The target is the flagellar secretion chaperone FliS from Lactobacillaceae.

Target sequence: MYTDNRRAKDVYLGSQILGASPEKLVIFLYEGAIKSLKRAEFALDNSDNKSAHHELVKAQDIINELKQSINQEVAGELPTNLVSLYDFMLNELVKANLGKDKGTIGPVVDMLSELLESWQEVLAQQNNI

Starting minibinder sequence: MRLTEEQKRRAFEAFDEAFEEYADDPLAGLRFIYRVFRELLSPEDFEELRAQGPLAIVEALLQ

In silico complex, binder last:
């Protein structure tokens, strides 16, 4: 923390000046997508294809919103790789919904959970000195 | 894009409301936030913001 004093100060002032935590919107969306996917798994276990469809579509919509935030005129290989990861997740959820098969949902939950942890670490640094 | 202080205040109220009222439905919460920004911004500015996704909303408010 001490070695990044200028950067930590900028993060601190941004968070304190505005009073709210709009950066938590990304966490809110990740948690929502994971929750919807777990509900879809539960629905498929109970042969409730209507609920599974609803929850899978909600998760896909959230993932599409998150994907839109990645390529905002930032050049580099890391943003491209992350877009490809989101596209992979979307394709797997389409397959799960078409086949009514939860086999690919678990891996997508795991991927989103790892991204969520990464975001939580980044945001904790930005909000703390 | 830069927001006025009044626009920022209204937007932060929308975030608080979204997190409280839509805790169990974050997609609906996000759509509520976009609805608020549609009212605050010109159609052109809103479409630009909407195309950049939810992180652009965060960045606009933290400027």
């Amino acid at each position: 923390m001490y070695t990044d004093n200028r950067r930590a100060k900028d993060v601190y002032l941004g968070s304190q000046i505005l009073g709210a935590s709009p950066e938590k919107l990304v966490i809110f969306l990740y948690e929502g997508a994971i929750k919807s996917l777990k509900r879809a798994e539960f629905a498929l276990d109970n042969s409730d294809n209507k609920s599974a469809h609803h929850e899978l579509v909600k998760a896909q919509d959230i993932i599409n919103e998150l994907k839109q935030s990645i390529n905002q005129e930032v050049a580099g290989e890391l943003p491209t790789n992350l877009v490809s990861l989101y596209d992979f997740m979307l394709n797997e959820l389409v397959k799960a919904n078409l086949g009514k098969d939860k086999g690919t949902i678990g891996p997508v939950v795991d991927m989103l959970s790892e991204l969520l942890e990464s975001w939580q670490e980044v945001l904790a640094q930005q909000n703390n000195i | 894009m830069r927001l006025t202080e009044e626009q920022k205040r209204r937007a932060f109220e929308a975030f608080d409301e979204a997190f409280e009222e839509y805790a169990d439905d974050p997609l609906a919460g996000l759509r509520f936030i976009y609805r608020v920004f549609r009212e605050l911004l010109s159609p052109e500015d809103f479409e630009e913001l909407r195309a950049q996704g939810p992180l652009a909303i965060v960045e606009a408010l933290l400027q």

All structures and binding changes here are computed predictions, not measurements.

Does p.Leu55Arg, in the binder's helix 4, compromise predicted binding relative to the starting design?

Result: Yes, it does. Leu55 rests against target Val26, Ser69 and Trp119, with a backbone hydrogen bond to Ser69. With arginine, the binder cannot be placed reliably, perhaps because this largely nonpolar patch accommodates a charge poorly. The starting design remains the parent sequence, the best so far, on which the next step builds.

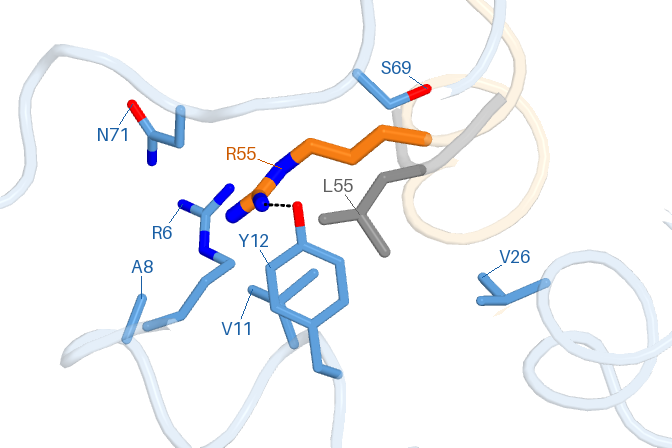
The p.Leu55Arg substitution, old side chain gray and new orange, with target residues including Val26 and Ser69 in blue. Here and below, any dashes link polar atoms that lie close in one sampled model; only those that persist from model to model count as bonds in the text.

Does p.Pro26Gln, in helix 2, do anything to modelled binding?

Result: Yes, it strengthens it. Glutamine keeps proline's packing against target Phe28 and Gly32, though not Leu29. Nearby, binder Ala23 gains a backbone hydrogen bond to target Lys35, and binder Asp24 a salt bridge to target Arg39. Removing the rigid proline may let that loop settle closer. Gln26 joins the parent sequence.

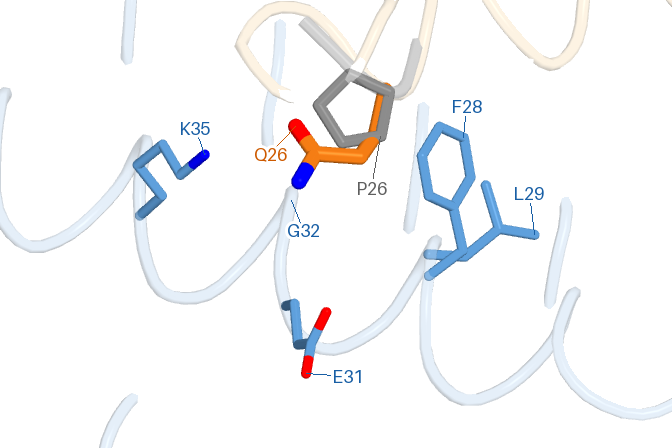
The p.Pro26Gln substitution with target Phe28, Leu29, Gly32 and Lys35.

Is the effect of p.Leu62Arg, in helix 4, on predicted affinity enhancing, neutral or detrimental?

Result: Neutral. Leucine only grazes target Lys9 and Glu23. Arginine hydrogen-bonds to target Ser15, but binder Phe15, Asp24 and Leu30 lose contacts, possibly offsetting the gain. The substitution is not kept.

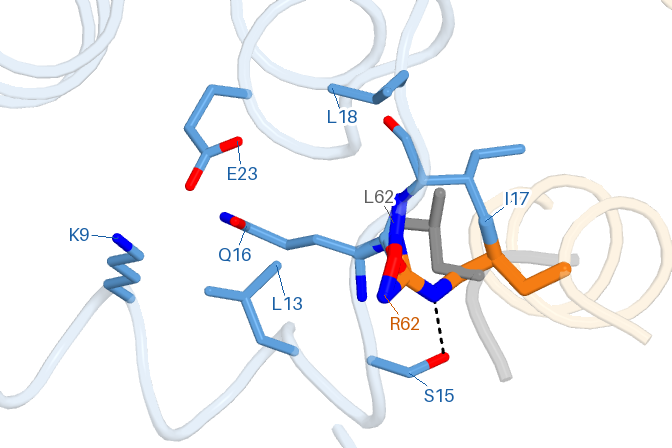
The p.Leu62Arg substitution with target Lys9, Ser15 and Glu23.

Would p.Phe12Tyr, in helix 1, strengthen the binder's modelled grip?

Result: Yes, it would. Either ring lies against target Pro22, and binder Asp24 adds a backbone hydrogen bond to target Arg39. The new hydroxyl has no evident partner, so local contacts do not explain the gain. Tyr12 is carried forward.

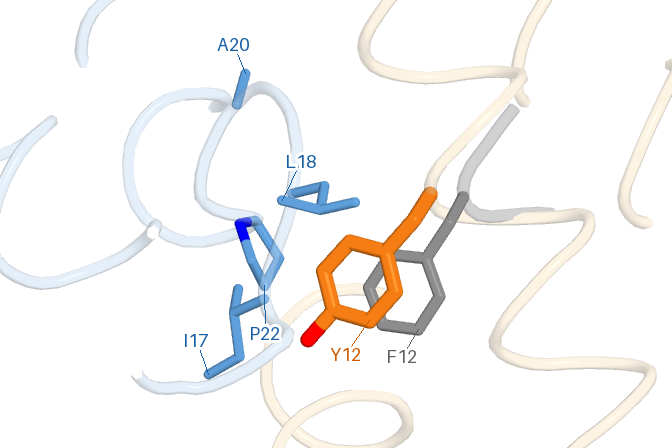
The p.Phe12Tyr substitution with target Ile17, Leu18, Ala20 and Pro22.

Could you say whether p.Ala23Leu, in the loop after helix 1, is likely to hurt the interaction?

Result: Yes, it is predicted to hurt badly. Ala23 makes a backbone hydrogen bond to target Lys35, whereas the variant finds no dependable binding position. A loop lying this close may lack room for leucine. Alanine stays.

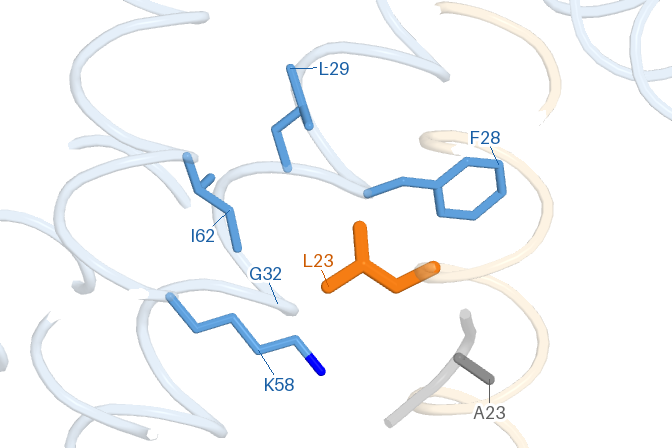
The p.Ala23Leu substitution with target Phe28, Gly32 and Lys58.

Is p.Gly53Tyr, in the loop before helix 4, harmful or helpful to the predicted complex?

Result: Very harmful. Gly53 only brushes target Glu65, Gln68 and Ser69, yet tyrosine leaves the binder's placement uncertain. The turn may need glycine's small size or unusual backbone angles. The parent sequence stands.

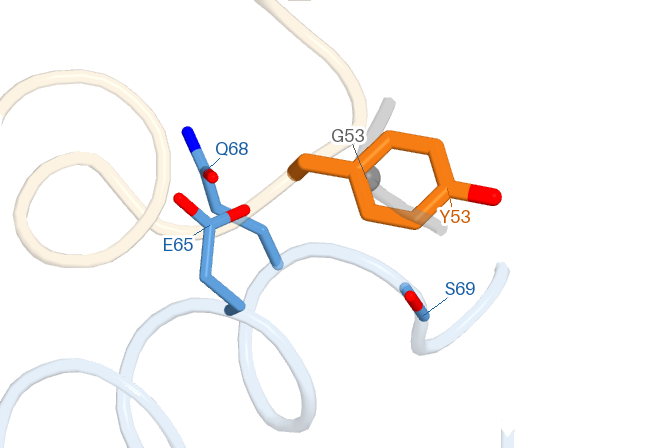
The p.Gly53Tyr variant laid onto the earlier design's pose, with target Glu65, Gln68 and Ser69.

Do p.Tyr12Arg in helix 1 and p.Leu27Glu in helix 2 together compromise predicted binding?

Result: Yes, severely. Tyr12 covers target Pro22, while binder Leu27 nestles against target Lys58, Asp61 and Ile62. With both charged, no convincing complex emerges. Lost nonpolar packing and repulsion from target Asp61 are plausible causes, but neither substitution can be blamed alone. Both are dropped.

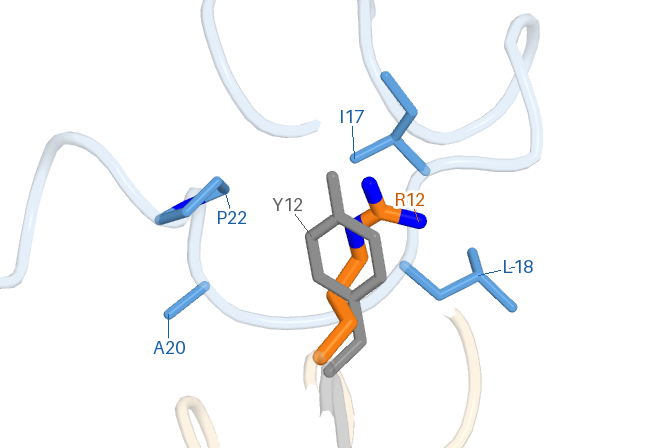
The p.Tyr12Arg substitution laid onto the earlier design's pose, with target Ala20 and Pro22.

Does pairing p.Pro54Asn with p.Leu62Ser, both in helix 4, do anything to computed binding?

Result: Yes, it weakens it greatly. Pro54 fits against target Leu25, Leu29 and Glu65, and binder Leu62 here meets target Glu23. The variant has no trustworthy docked position. Losing nonpolar surface may be responsible, though the two effects cannot be separated. Neither substitution is kept.

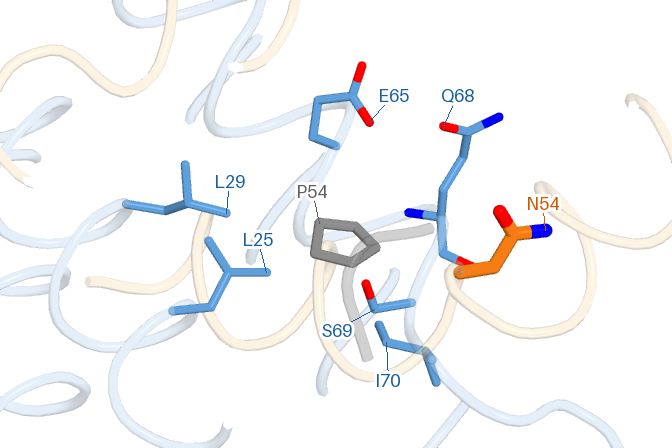
The p.Pro54Asn substitution laid onto the earlier design's pose, with target Leu25, Leu29 and Glu65.

How would you classify p.Pro54Val for predicted affinity: enhancing, neutral or detrimental?

Result: Probably detrimental. Proline's packing against target Leu25, Leu29 and Glu65 gives way to glancing contact with Leu25 and Ser69. Valine is also nonpolar, so proline's shape or backbone constraint may be what matters. Proline stays.

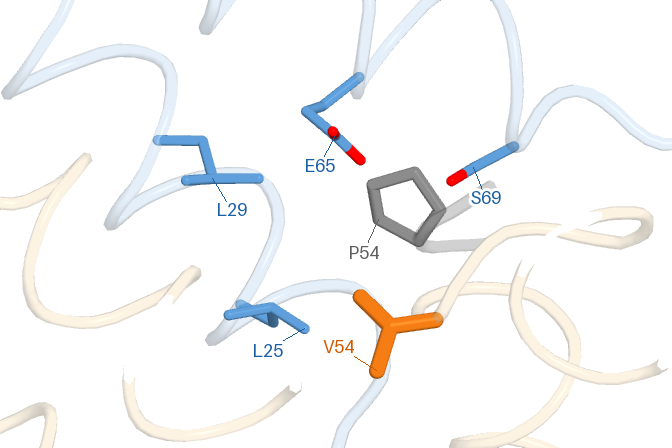
The p.Pro54Val substitution with target Leu25, Leu29, Glu65 and Ser69.

Would p.Gln52His, in helix 3, strengthen the binder's grip?

Result: No, predicted binding stays roughly where it was. Glutamine skims target Gln68 and Ser69, and histidine makes a backbone hydrogen bond to Ser69. An added bond need not pay off, since it may merely replace bonding to water. The parent sequence is unchanged.

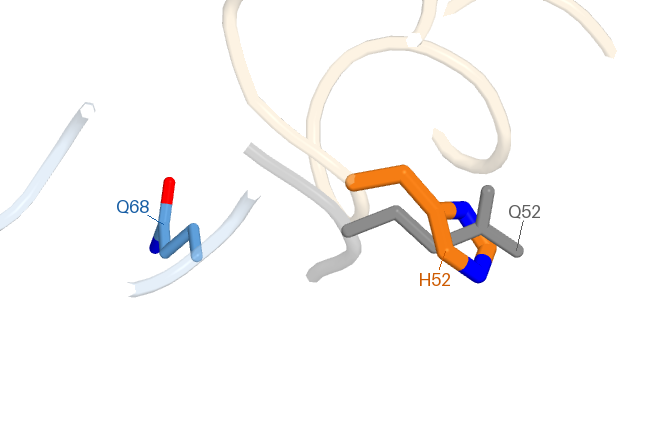
The p.Gln52His substitution with target Gln68.

Is p.Phe19Val, in helix 1, likely to hurt the interaction?

Result: Yes, weaker binding is expected. Phenylalanine spans target Lys24, Leu25 and Phe28, while the shorter valine reaches only Phe28. Binder Phe15 and Ile57 pick up contacts, apparently too little to replace the ring. Phe19 stays.

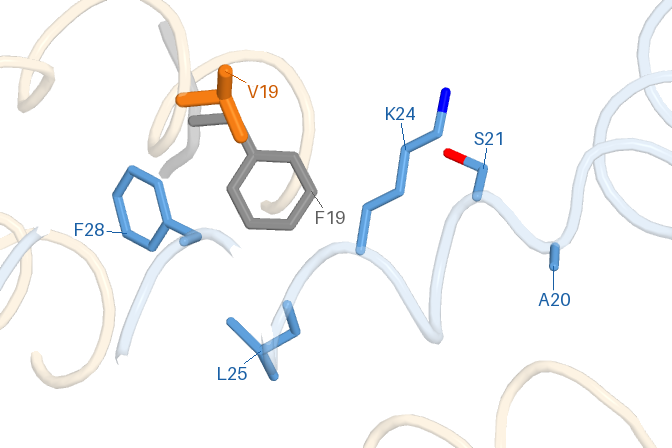
The p.Phe19Val substitution with target Lys24, Leu25 and Phe28.

Is p.Ala51Leu, in helix 3, harmful or helpful to the modelled complex?

Result: Harmful. Alanine's faint contact with target Gln68 becomes a backbone hydrogen bond, but binder Pro54 loses its packing against target Leu25. The extra bulk may shift the neighbouring turn. The substitution is dropped.

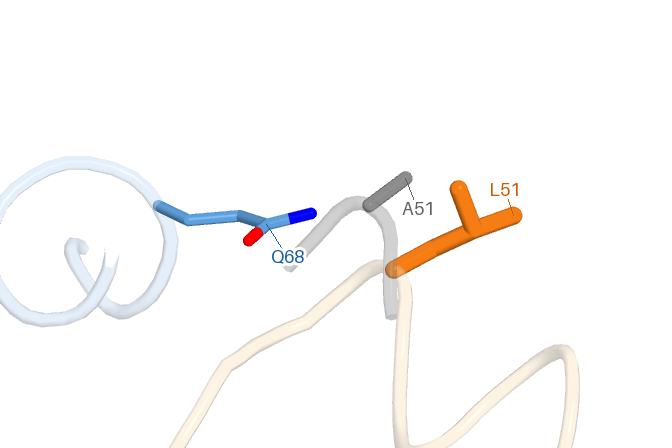
The p.Ala51Leu substitution with target Gln68.

Does p.Gln52Gly compromise predicted binding relative to the parent sequence?

Result: No, it is an improvement. Where glutamine hardly meets target Gln68 and Ser69, glycine makes a backbone hydrogen bond to Ser69, and binder Ile57 now reaches target Leu25. Histidine made that bond without benefit, so the likelier explanation is closer packing, allowed by flexibility at the end of helix 3. Gly52 is carried forward.

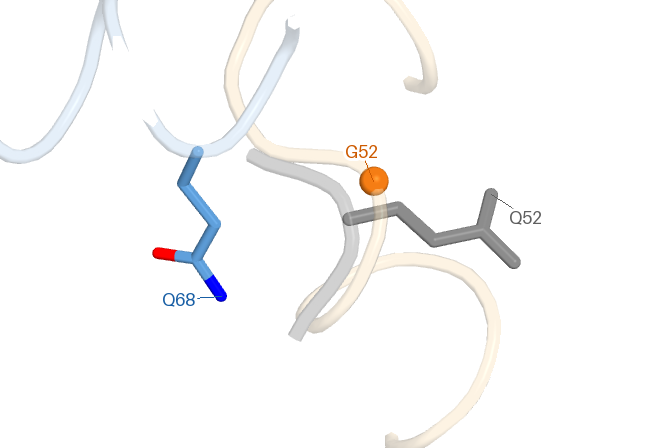
The p.Gln52Gly substitution with target Gln68.

Do p.Leu55Met and p.Leu62Arg, together in helix 4, do anything to modelled binding?

Result: Yes, they strengthen it. Methionine, flexible and nonpolar, keeps leucine's contacts with target Ser69 and Trp119 but not Val26. Arginine preserves the packing that leucine now has against target Pro22, adding a salt bridge to target Glu23 and a hydrogen bond to target Gln126. Binder Gly52 loses its backbone bond. Arg62 alone was neutral in an earlier parent sequence, with different contacts, so the credit cannot be assigned. Both are kept.

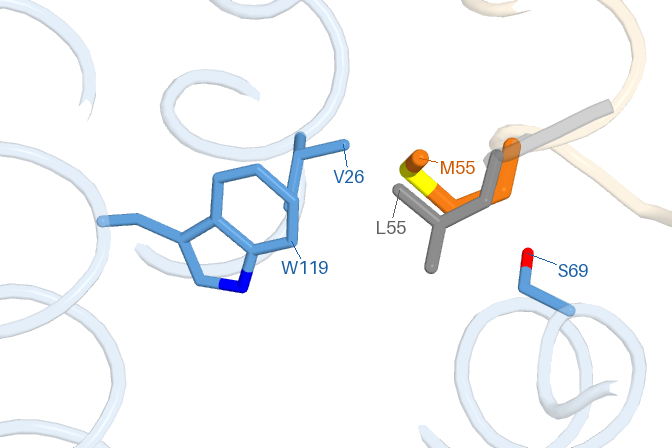
The p.Leu55Met substitution with target Val26, Ser69 and Trp119.

Would you call p.Tyr22Ile, in helix 1, enhancing, neutral or detrimental for computed affinity?

Result: Strongly detrimental. Tyrosine only grazes target Phe28, and isoleucine Ile17 and Phe28. Despite gains elsewhere, however, binder Tyr12 loses target Ala20, and binder Phe15 loses target Pro22 and Leu25. Tyrosine may help position helix 1 in a way that the beta-branched isoleucine cannot. Tyr22 stays.

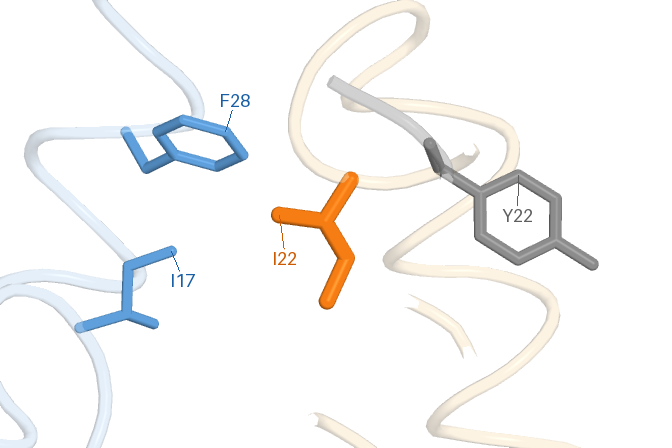
The p.Tyr22Ile substitution, with the old binder laid onto the new pose, beside target Ile17 and Phe28.

Would p.Phe19Leu strengthen the binder's hold on the target?

Result: No, it weakens the predicted grip. Like valine, leucine retains target Phe28 but loses Lys24 and Leu25. Binder Phe15 gains target Ala20 and Ser21, while binder Tyr12 loses that alanine. The site seems to need an aromatic ring's breadth, and Phe19 remains.

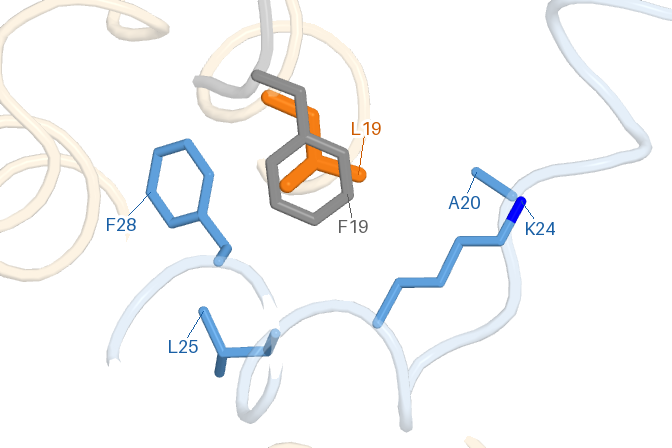
The p.Phe19Leu substitution with target Ala20, Lys24, Leu25 and Phe28.

Can you tell whether p.Pro54Gln is likely to hurt the interaction?

Result: Yes, the predicted damage is large. Glutamine keeps target Leu25 and hydrogen-bonds to Ser69, but gives up Leu29 and Glu65. Binder Ala51, Met55 and Ile57 lose contacts with target Gln68, Trp119 and Leu25, respectively, suggesting that proline organizes this whole corner. The parent sequence stands.

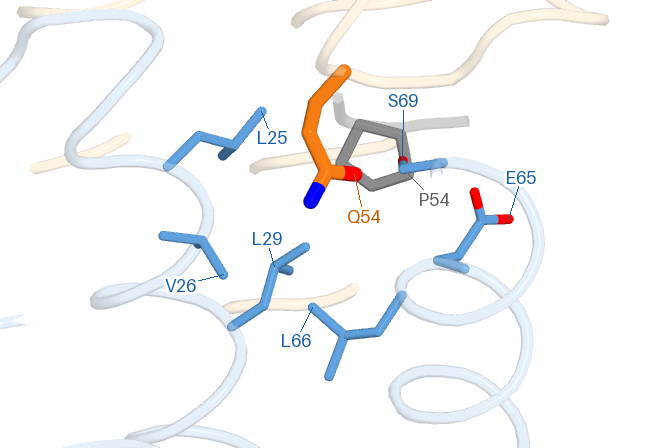
The p.Pro54Gln substitution with target Leu25, Leu29, Glu65 and Ser69.

Are p.Asp24Asn, in the first loop, and p.Arg50Leu, in helix 3, jointly harmful or helpful to the predicted complex?

Result: Very harmful. Aspartate's salt bridges to target Lys35 and Arg39 give way to a backbone hydrogen bond to Arg39. Arginine pairs with target Glu65 and hydrogen-bonds to Gln68, whereas leucine makes no lasting contact. Lost charge pairing probably explains the decline, though each substitution's share is unknown. Both are dropped.

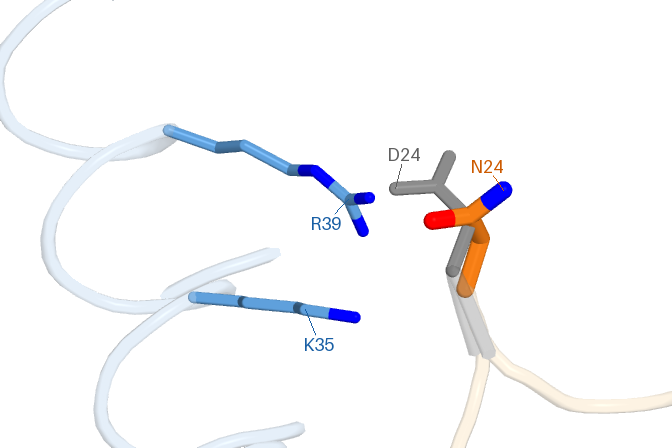
The p.Asp24Asn substitution with target Lys35 and Arg39.

The best design overall carries p.Phe12Tyr, p.Pro26Gln, p.Gln52Gly, p.Leu55Met and p.Leu62Arg, and is predicted to bind far better than the start.

Final sequence: MRLTEEQKRRAYEAFDEAFEEYADDQLAGLRFIYRVFRELLSPEDFEELRAGGPMAIVEALRQ

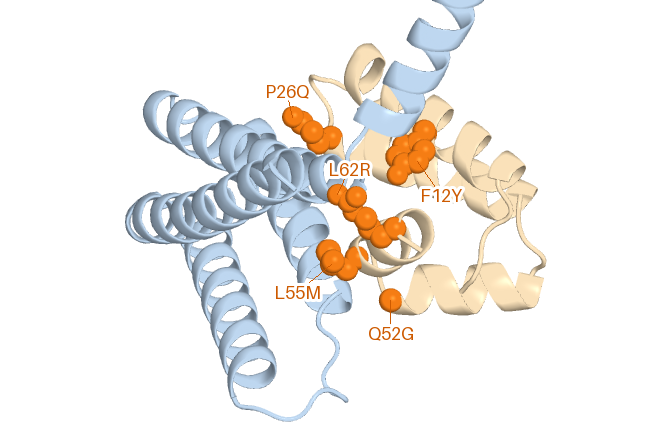
The whole final complex, target pale blue and binder pale orange, with side chains that differ from the start as orange spheres.

What, then, does FliS want from a binder? The predictions favor a closely fitted nonpolar centre. Aromatic rings at binder positions 12, 15 and 19 cover target Pro22, Leu25 and Phe28. Binder Leu30 and Pro54 meet target Leu25 and Leu29, binder Leu27 meets target Ile62, and methionine or leucine at binder position 55 meets target Trp119.

Around that centre, they favor complementary charges: binder Asp24 and Asp25 facing target Lys35, Arg39 and Lys58, and binder Arg31, Arg50 and Arg62 facing target Asp61, Glu65 and Glu23, respectively. Near the binder's turns, they favor Tyr22, Gln26 and small residues at 23, 51, 52 and 53.

They argue against bulk at binder positions 23, 51 and 53, arginine at 55, shrinking Phe19, replacing Pro54, and trading nonpolar packing for an extra hydrogen bond.